Designing a nanobody against a Bacillaceae glutaredoxin family protein

A loop leucine is the landmark of this target site, lying near a methionine, a strand rich in hydrophobic residues and charged helices. The target is a glutaredoxin family protein from Bacillaceae, and the binder is a nanobody.

Target sequence: MNKKKLVMYSKDQCHLCKKAKEAVQPLLEEFDLIFEEIDIYQDDELIERYSLMIPVVEYEGEMLLYGQVTKDSLRKRLLKQMPID

Starting nanobody: DVQLVESGGGLVQAGGSLRLSCAASGFTFSKYLMYWGRQAPGKGREWVSGIDPGGDNIAYASSVKGRFTISRDNAKNTLYLQMNNLKPEDTALYYCVKLDIYLDSDDGNFERYRYWGQGTQVTVSS

Modelled complex:
């Protein structure tokens, strides 16, 4: 079975990114997701797209949340992404 | 109506400096992410530098880091770009950009929209 990914765009020395990672952890088990964290400073396109908004959490290419990420807010966004059938 | 009016461009020798300004009106400037973009002749638009509403989070493209400094004065509704040690490859039309990020009520995802100014020309001679 191919697990879907939850992707977080972040950087080192980022307080909100640490909080977002903590919020993400319990949801990975609940939704059976793989977690990928990407350092935006590896690529100018990533800096352009994300730098002013980090942390940014995406699922299937859609930005679910940015900045202040909580478990409850992220859970609500993830539920909207799930297939009904 | 959103208005973004850039100024401060001109002709300068390589190694020189220019300071660009962008006068913003028609929105609450202090609430929005802003950035500078540029377009060199025959090329697509390139992101240069961005700054968050409070001025605390700043980012630069790798090609300008260490030479350019973005800043904002929220009391004057003005965005700035200090450009030092200019190179011929910095020759471009420079744009002030307002970035809107909003929640799409239908799917609950955040979307981006960009408002662009008319641009100010910077020409760097060797």
């Amino acid at each position: 079975m191919n697990k879907k990914k939850l992707v977080m765009y972040s950087k080192d020395q980022c307080h909100l990114c640490k909080k977002a990672k903590e919020a993400v952890q319990p949801l990975l088990e609940e939704f059976d997701l793989i977690f990928e964290e990407i350092d935006i400073y590896q690529d100018d396109e990533l800096i352009e797209r994300y730098s002013l908004m980090i942390p940014v959490v995406e699922y299937e290419g859609e930005m679910l949340l940015y900045g202040q990420v909580t478990k409850d807010s992220l859970r609500k966004r993830l539920l909207k992404q799930m297939p009904i059938d | 109506d959103v208005q973004l009016v850039e100024s401060g461009g001109g002709l300068v020798q390589a190694g020189g400096s220019l300071r660009l300004s962008c006068a913003a009106s028609g929105f609450t400037f202090s609430k929005y992410l802003m950035y500078w973009g540029r377009q060199a002749p025959g090329k697509g638009r390139e992101w240069v530098s961005g700054i968050d509403p409070g001025g605390d989070n700043i980012a630069y493209a790798s090609s300008v880091k260490g030479r350019f400094t973005i800043s904002r004065d929220n009391a004057k509704n003005t965005l700035y770009l200090q450009m030092n040690n200019l190179k011929p490859e910095d020759t471009a039309l420079y744009y002030c950009v307002k970035l809107d990020i909003y929640l799409d009520s239908d799917d609950g995802n955040f979307e981006r929209y960009r408002y662009w100014g008319q641009g100010t020309q910077v020409t760097v001679s060797s």

All structures, and all verdicts on whether binding strengthens, weakens or holds, come from computation rather than measurement. Numbering is sequential along each chain, with no antibody scheme. Each round modifies the parent sequence, the best design so far. Residues belong to the binder unless marked as the target's.

1. What happens with Phe110 to Leu, Arg112 to Leu and Arg114 to Tyr, all in CDR3? Result: predicted affinity increases, and this becomes the parent sequence. Leu110 keeps the packing against target Met63, Leu64 and Tyr66, adding target Leu65 and a backbone hydrogen bond with target Met63. Arg112 hydrogen-bonds to the backbone of target Arg49 but brings like charges together; Leu112 instead lies against target Met53 and Met63, plausibly a better match. Position 114 makes no lasting contact either way. Elsewhere, Ala59 gains target Leu52, and backbone hydrogen bonds shift from target Ser51 and Arg77 to target Lys80 and Gln81.

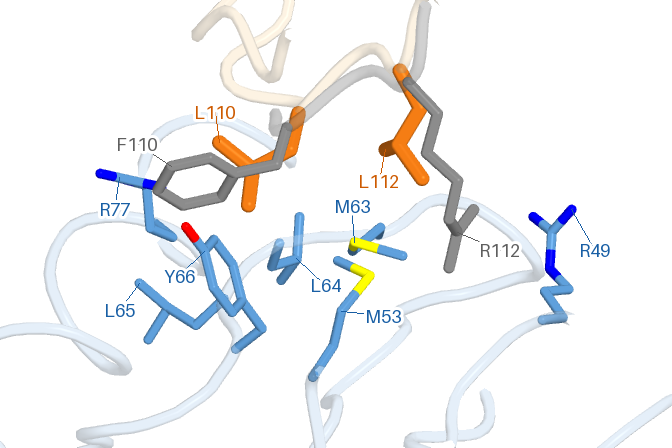
Phe110 to Leu and Arg112 to Leu near target Arg49, Met53 and Met63 to Tyr66, with old side chains gray, new ones orange and target residues blue. Dashes in these pictures mark polar contacts in a single prediction; the text follows the consensus of the predictions, so the two can differ.

2. How do Ile58 to Thr in CDR2 and Asp107 to Thr in CDR3 fare? Result: predicted affinity rises, and both are carried forward. Position 58 still only grazes target Leu52, and position 107 keeps its backbone hydrogen bond to target Gln81. The contacts do not explain the gain.

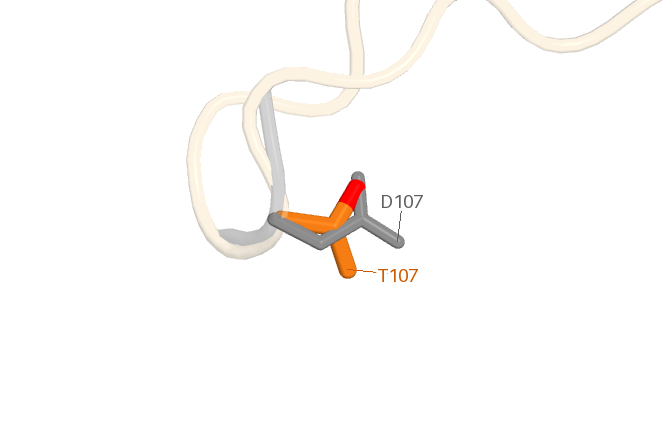
Asp107 to Thr, with no target residue close enough to draw.

3. What follows from Gly50 to Phe, Thr58 to Arg and Leu99 to Val? Result: the set is strongly disfavored by the calculation, which cannot place the binder reliably. In the parent sequence, CDR2 positions 50 and 58 brush target Leu52, while CDR3 position 99 brushes target Met53. A ring may not fit where glycine sits.

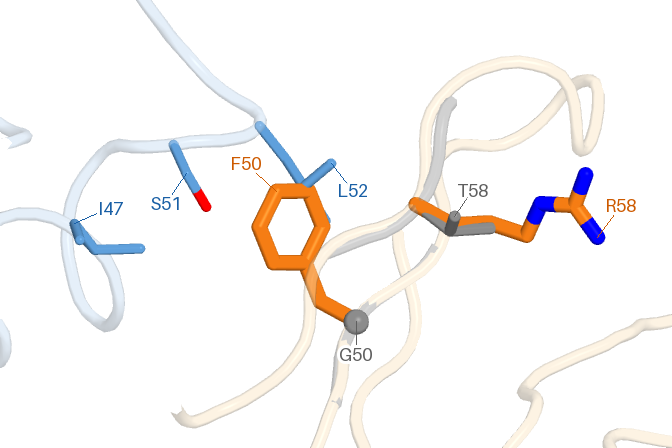
Gly50 to Phe and Thr58 to Arg, overlaid on the parent's pose, beside target Ile47, Ser51 and Leu52.

4. What about Ile51 to Phe, Leu103 to Ala and Gly108 to Arg? Result: predicted affinity falls sharply, and the binding mode is uncertain. Ile51 in CDR2 is marginal to the interface. In CDR3, alanine removes much of the side chain resting on target Arg77, and Arg108 could bring positive charge near target Arg77 and Lys80.

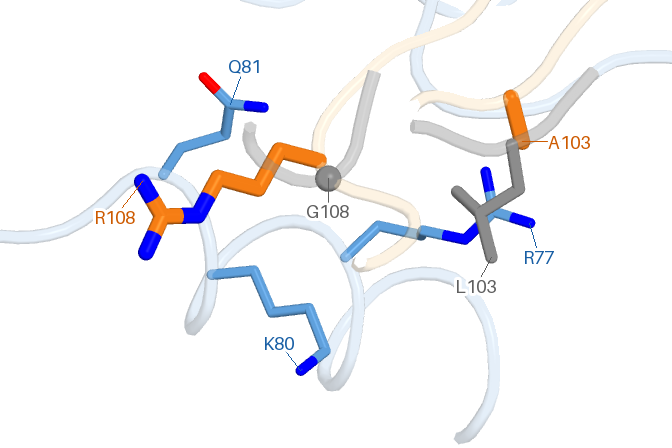
Gly108 to Arg and Leu103 to Ala, with target Arg77, Lys80 and Gln81.

5. How does CDR3 respond to Leu99 to Lys, Thr107 to Tyr and Leu110 to Tyr? Result: predicted affinity decreases. Lys99 gains a hydrogen bond to the backbone of target Arg49, and both tyrosines preserve their predecessors' contacts. Asn109 switches its hydrogen bond from target Gln81 to Glu62. Placing lysine's charge near target Arg49 and Met53 may cost more than its bond repays.

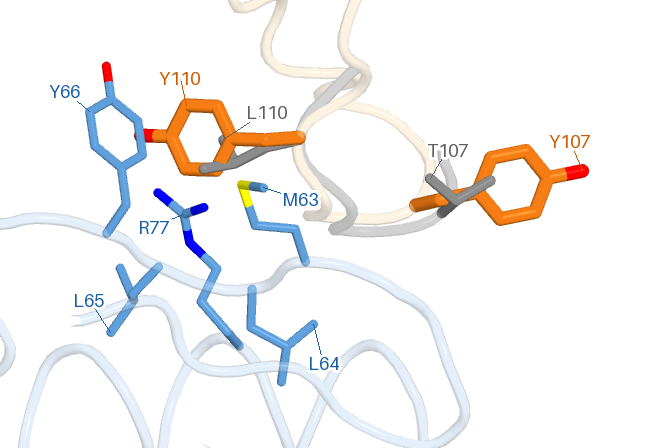
Leu110 to Tyr and Thr107 to Tyr, with target Met63 to Tyr66 and Arg77.

6. What comes of Thr58 to Leu, Ala59 to Gly and Leu103 to Ile? Result: the combination is predicted to be very harmful. Leu58 remains peripheral, and Ile103 still meets target Arg77. Gly59 lacks the methyl group that packs against target Leu52, a possible source of the loss.

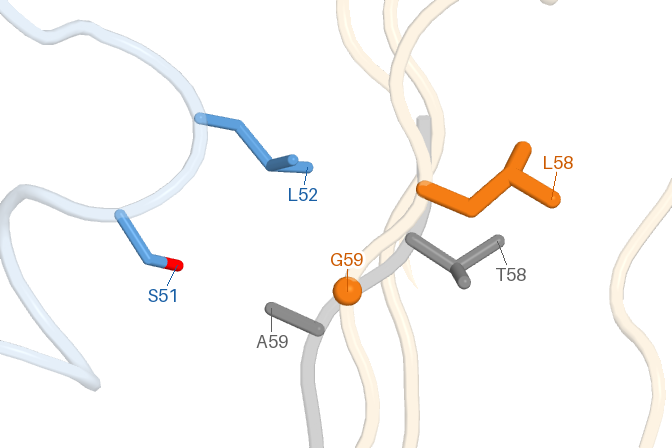
Ala59 to Gly and Thr58 to Leu beside target Ser51 and Leu52.

7. What is the effect of Asn57 to Asp and Leu112 to Phe? Result: predicted affinity drops steeply, with no dependable model of the complex. Asn57 in CDR2 only skims target Leu52, whereas Leu112 fits against target Met53 and Met63. A rigid ring might crowd those methionines, though the added charge could also contribute.

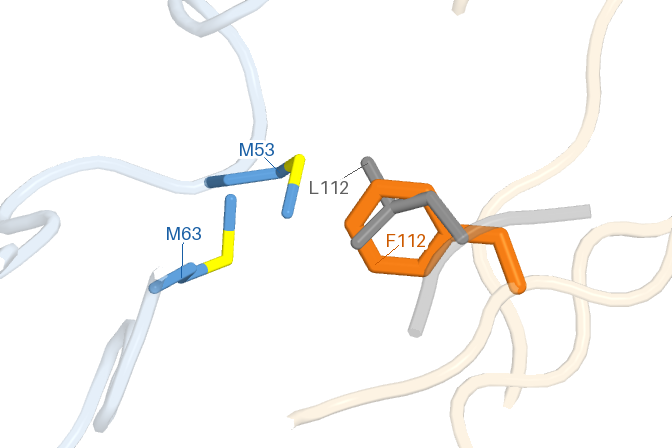
Leu112 to Phe, with target Met53 and Met63.

8. Where do Thr58 to Ser, Gly108 to His and Leu112 to Val lead? Result: the calculation heavily disfavors them. Ser58 stays marginal. His108 gains packing on target Lys80 and a backbone hydrogen bond to target Gln81, but Ser105 loses its bond to target Lys80. Val112 retains target Met63 and loses Met53, suggesting it is too short to span both.

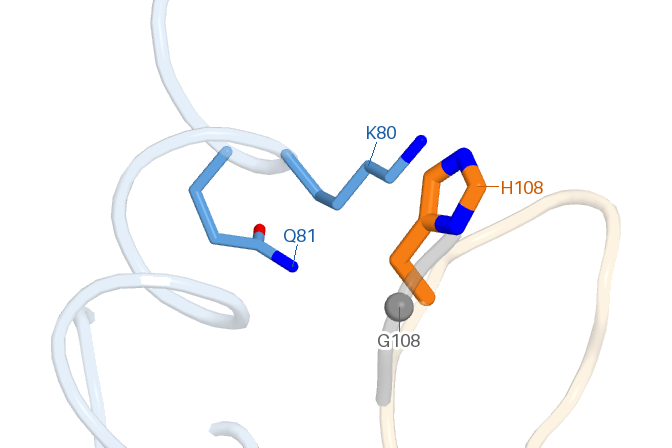
Gly108 to His beside target Lys80 and Gln81.

9. How do Leu33 to Tyr, Gly50 to Leu and Leu99 to Ile perform? Result: predicted affinity decreases greatly, and the binder's placement is unresolved. In the parent sequence, CDR1 Leu33 rests on target Leu52, Gly50 lies nearby and Leu99 borders target Met53. Enlarging both 33 and 50 may overfill the space around target Leu52.

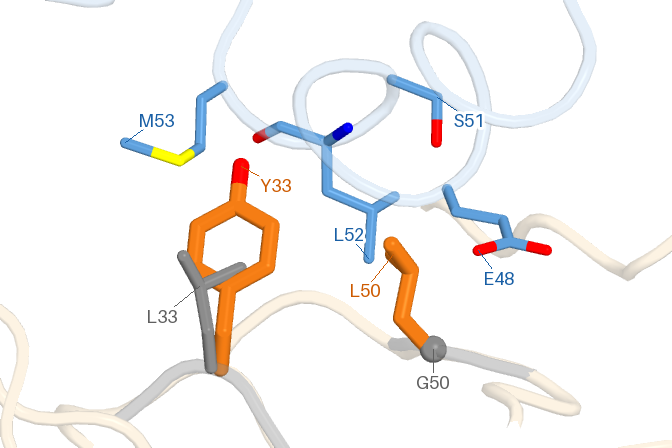
Leu33 to Tyr and Gly50 to Leu, overlaid on the parent's pose, with target Glu48, Ser51, Leu52 and Met53.

10. What happens with Leu33 to Ile, Asp52 to Asn and Asn109 to Thr? Result: the trio is predicted to be helpful and becomes the parent sequence. Ile33 keeps the contact with target Leu52. The binder's Asn52, in CDR2, sheds a charge at the edge of that same leucine, which may suit it. Thr109 stays against target Glu62 but gives up the hydrogen bond to target Gln81. No single substitution can be credited.

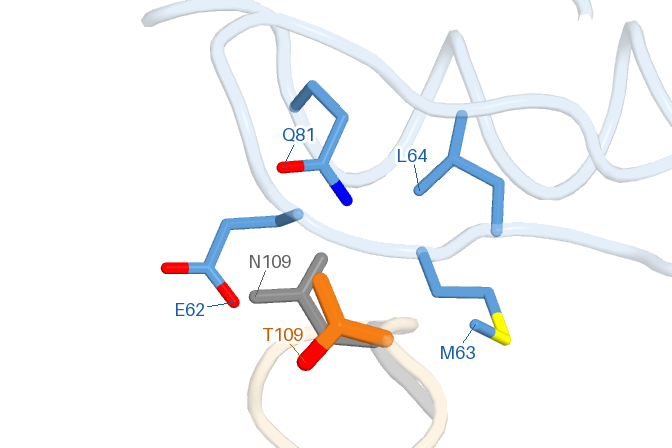
Asn109 to Thr, with target Glu62, Met63, Leu64 and Gln81.

11. What do Asn52 to Ser and Glu111 to Thr do? Result: predicted affinity is about unchanged, so the parent sequence stays. Ser52, like asparagine, scarcely reaches target Leu52, and CDR3 position 111 has no persistent target contact with either side chain.

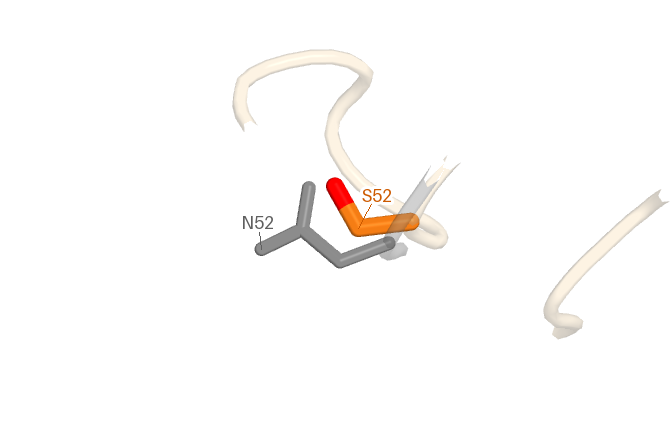
Asn52 to Ser, with no target residue within drawing range.

12. What about Lys31 to Asp, Asn57 to Glu and Glu111 to Thr? Result: they are predicted to be harmless, but are not adopted. Positions 31, in CDR1, and 111 stay clear of the target, while Glu57 merely grazes target Leu52. These outlying positions appear to tolerate the charge changes.

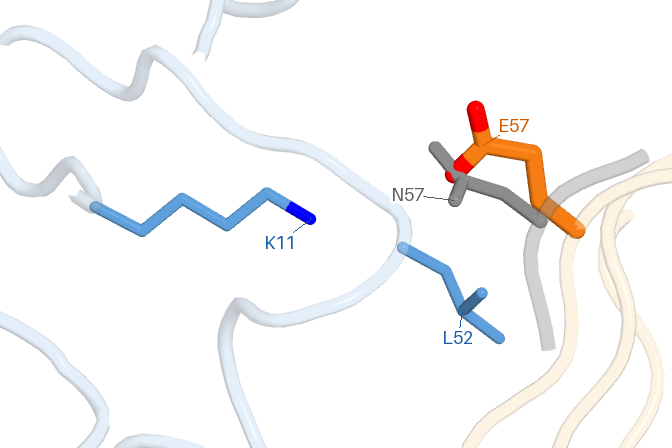
Asn57 to Glu, with target Lys11 and Leu52.

13. How do Tyr35 to Asp and Leu110 to Ile fare? Result: predicted affinity falls a long way. In CDR1, Asp35 loses the ring's packing against target Leu52 and puts a charge near that hydrophobic side chain, probably a poor exchange. Ile110 keeps leucine's contacts, although Leu112 loses target Met63.

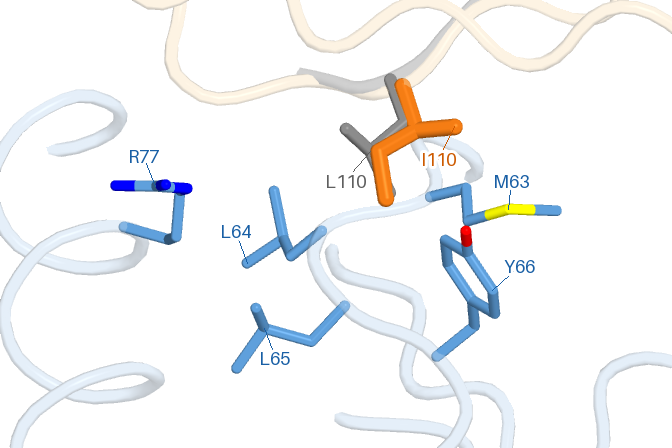
Leu110 to Ile, with target Met63 to Tyr66 and Arg77.

14. What follows from Leu99 to Trp and Leu110 to Phe? Result: the pair is strongly disfavored by the calculation. Trp99 now packs against target Met53, but Leu112 loses that contact, and Tyr35 leaves target Leu52 for the backbone of target Glu48. The bulky tryptophan may displace its neighbors. Phe110 keeps all of leucine's contacts, so the backbone bond with target Met63 does not require leucine.

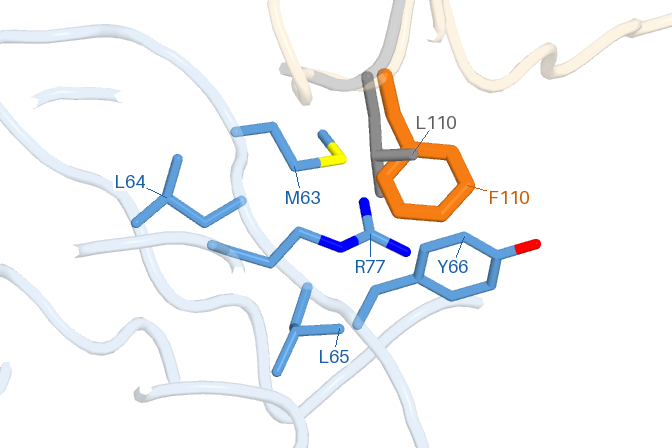
Leu110 to Phe, with target Met63 to Tyr66 and Arg77.

15. What is the effect of Gly50 to Val and Thr107 to Trp? Result: predicted affinity declines steeply. Trp107 retains the backbone hydrogen bond to target Gln81. Val50 gains contact with target Leu52 while Tyr35 loses it, suggesting that they compete for space.

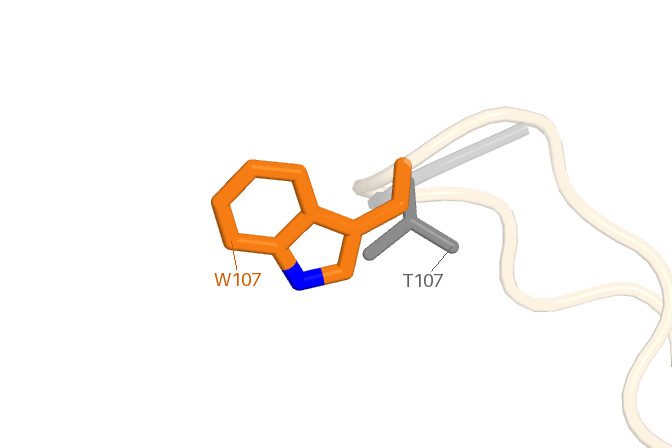
Thr107 to Trp, with no target residue near enough to show.

16. What comes of Gly50 to Tyr, Leu103 to Val and Asp106 to Ser? Result: the set is predicted to be highly harmful, and no trustworthy arrangement emerges. Tyr50 adds bulk beside target Leu52, Val103 shortens the side chain that meets target Arg77, and Ser106 removes a negative charge near target Lys80. Any of these could matter.

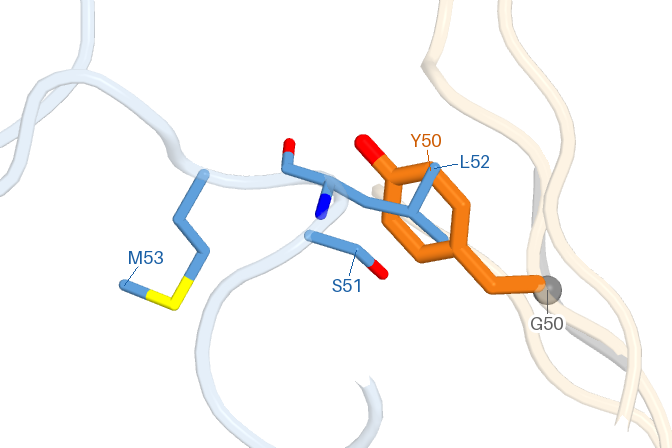
Gly50 to Tyr, overlaid on the parent's pose, with target Ser51, Leu52 and Met53.

The best design overall comes from round 10 and includes the substitutions of rounds 1 and 2. Its interface is modelled with confidence, and its predicted affinity is far above that of the start.

Final nanobody: DVQLVESGGGLVQAGGSLRLSCAASGFTFSKYIMYWGRQAPGKGREWVSGINPGGDNTAYASSVKGRFTISRDNAKNTLYLQMNNLKPEDTALYYCVKLDIYLDSDTGTLELYYYWGQGTQVTVSS

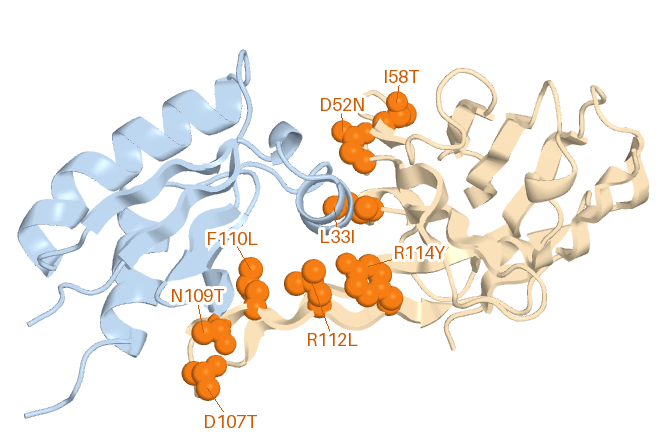
The final complex, target pale blue and binder pale orange, with side chains that differ from the start as orange spheres.

What does this target want from a binder? Around target Leu52, the predictions favor close hydrophobic packing from Ile33, Tyr35 and Ala59, with glycine leaving room at 50. Along the target strand, they favor Leu110 against Met63 to Tyr66, with its backbone bonded to Met63, and uncharged Leu112 spanning target Met53 and Met63. Ile101 meets target Tyr66, Thr109 meets target Glu62, and framework Trp47 meets target Glu48. At the target's C-terminal helix, Leu103 rests on Arg77, while Ser105 and Thr107 make backbone hydrogen bonds to target Lys80 and Gln81.

The predictions argue against adding bulk at 50 or 108, putting aromatics at 107 or 110, trimming 35 or 59, and replacing Leu99, Leu103 or Leu112. Positions 31, 52, 57 and 111 look more forgiving. Every round combines substitutions, so advice about any one position remains an inference.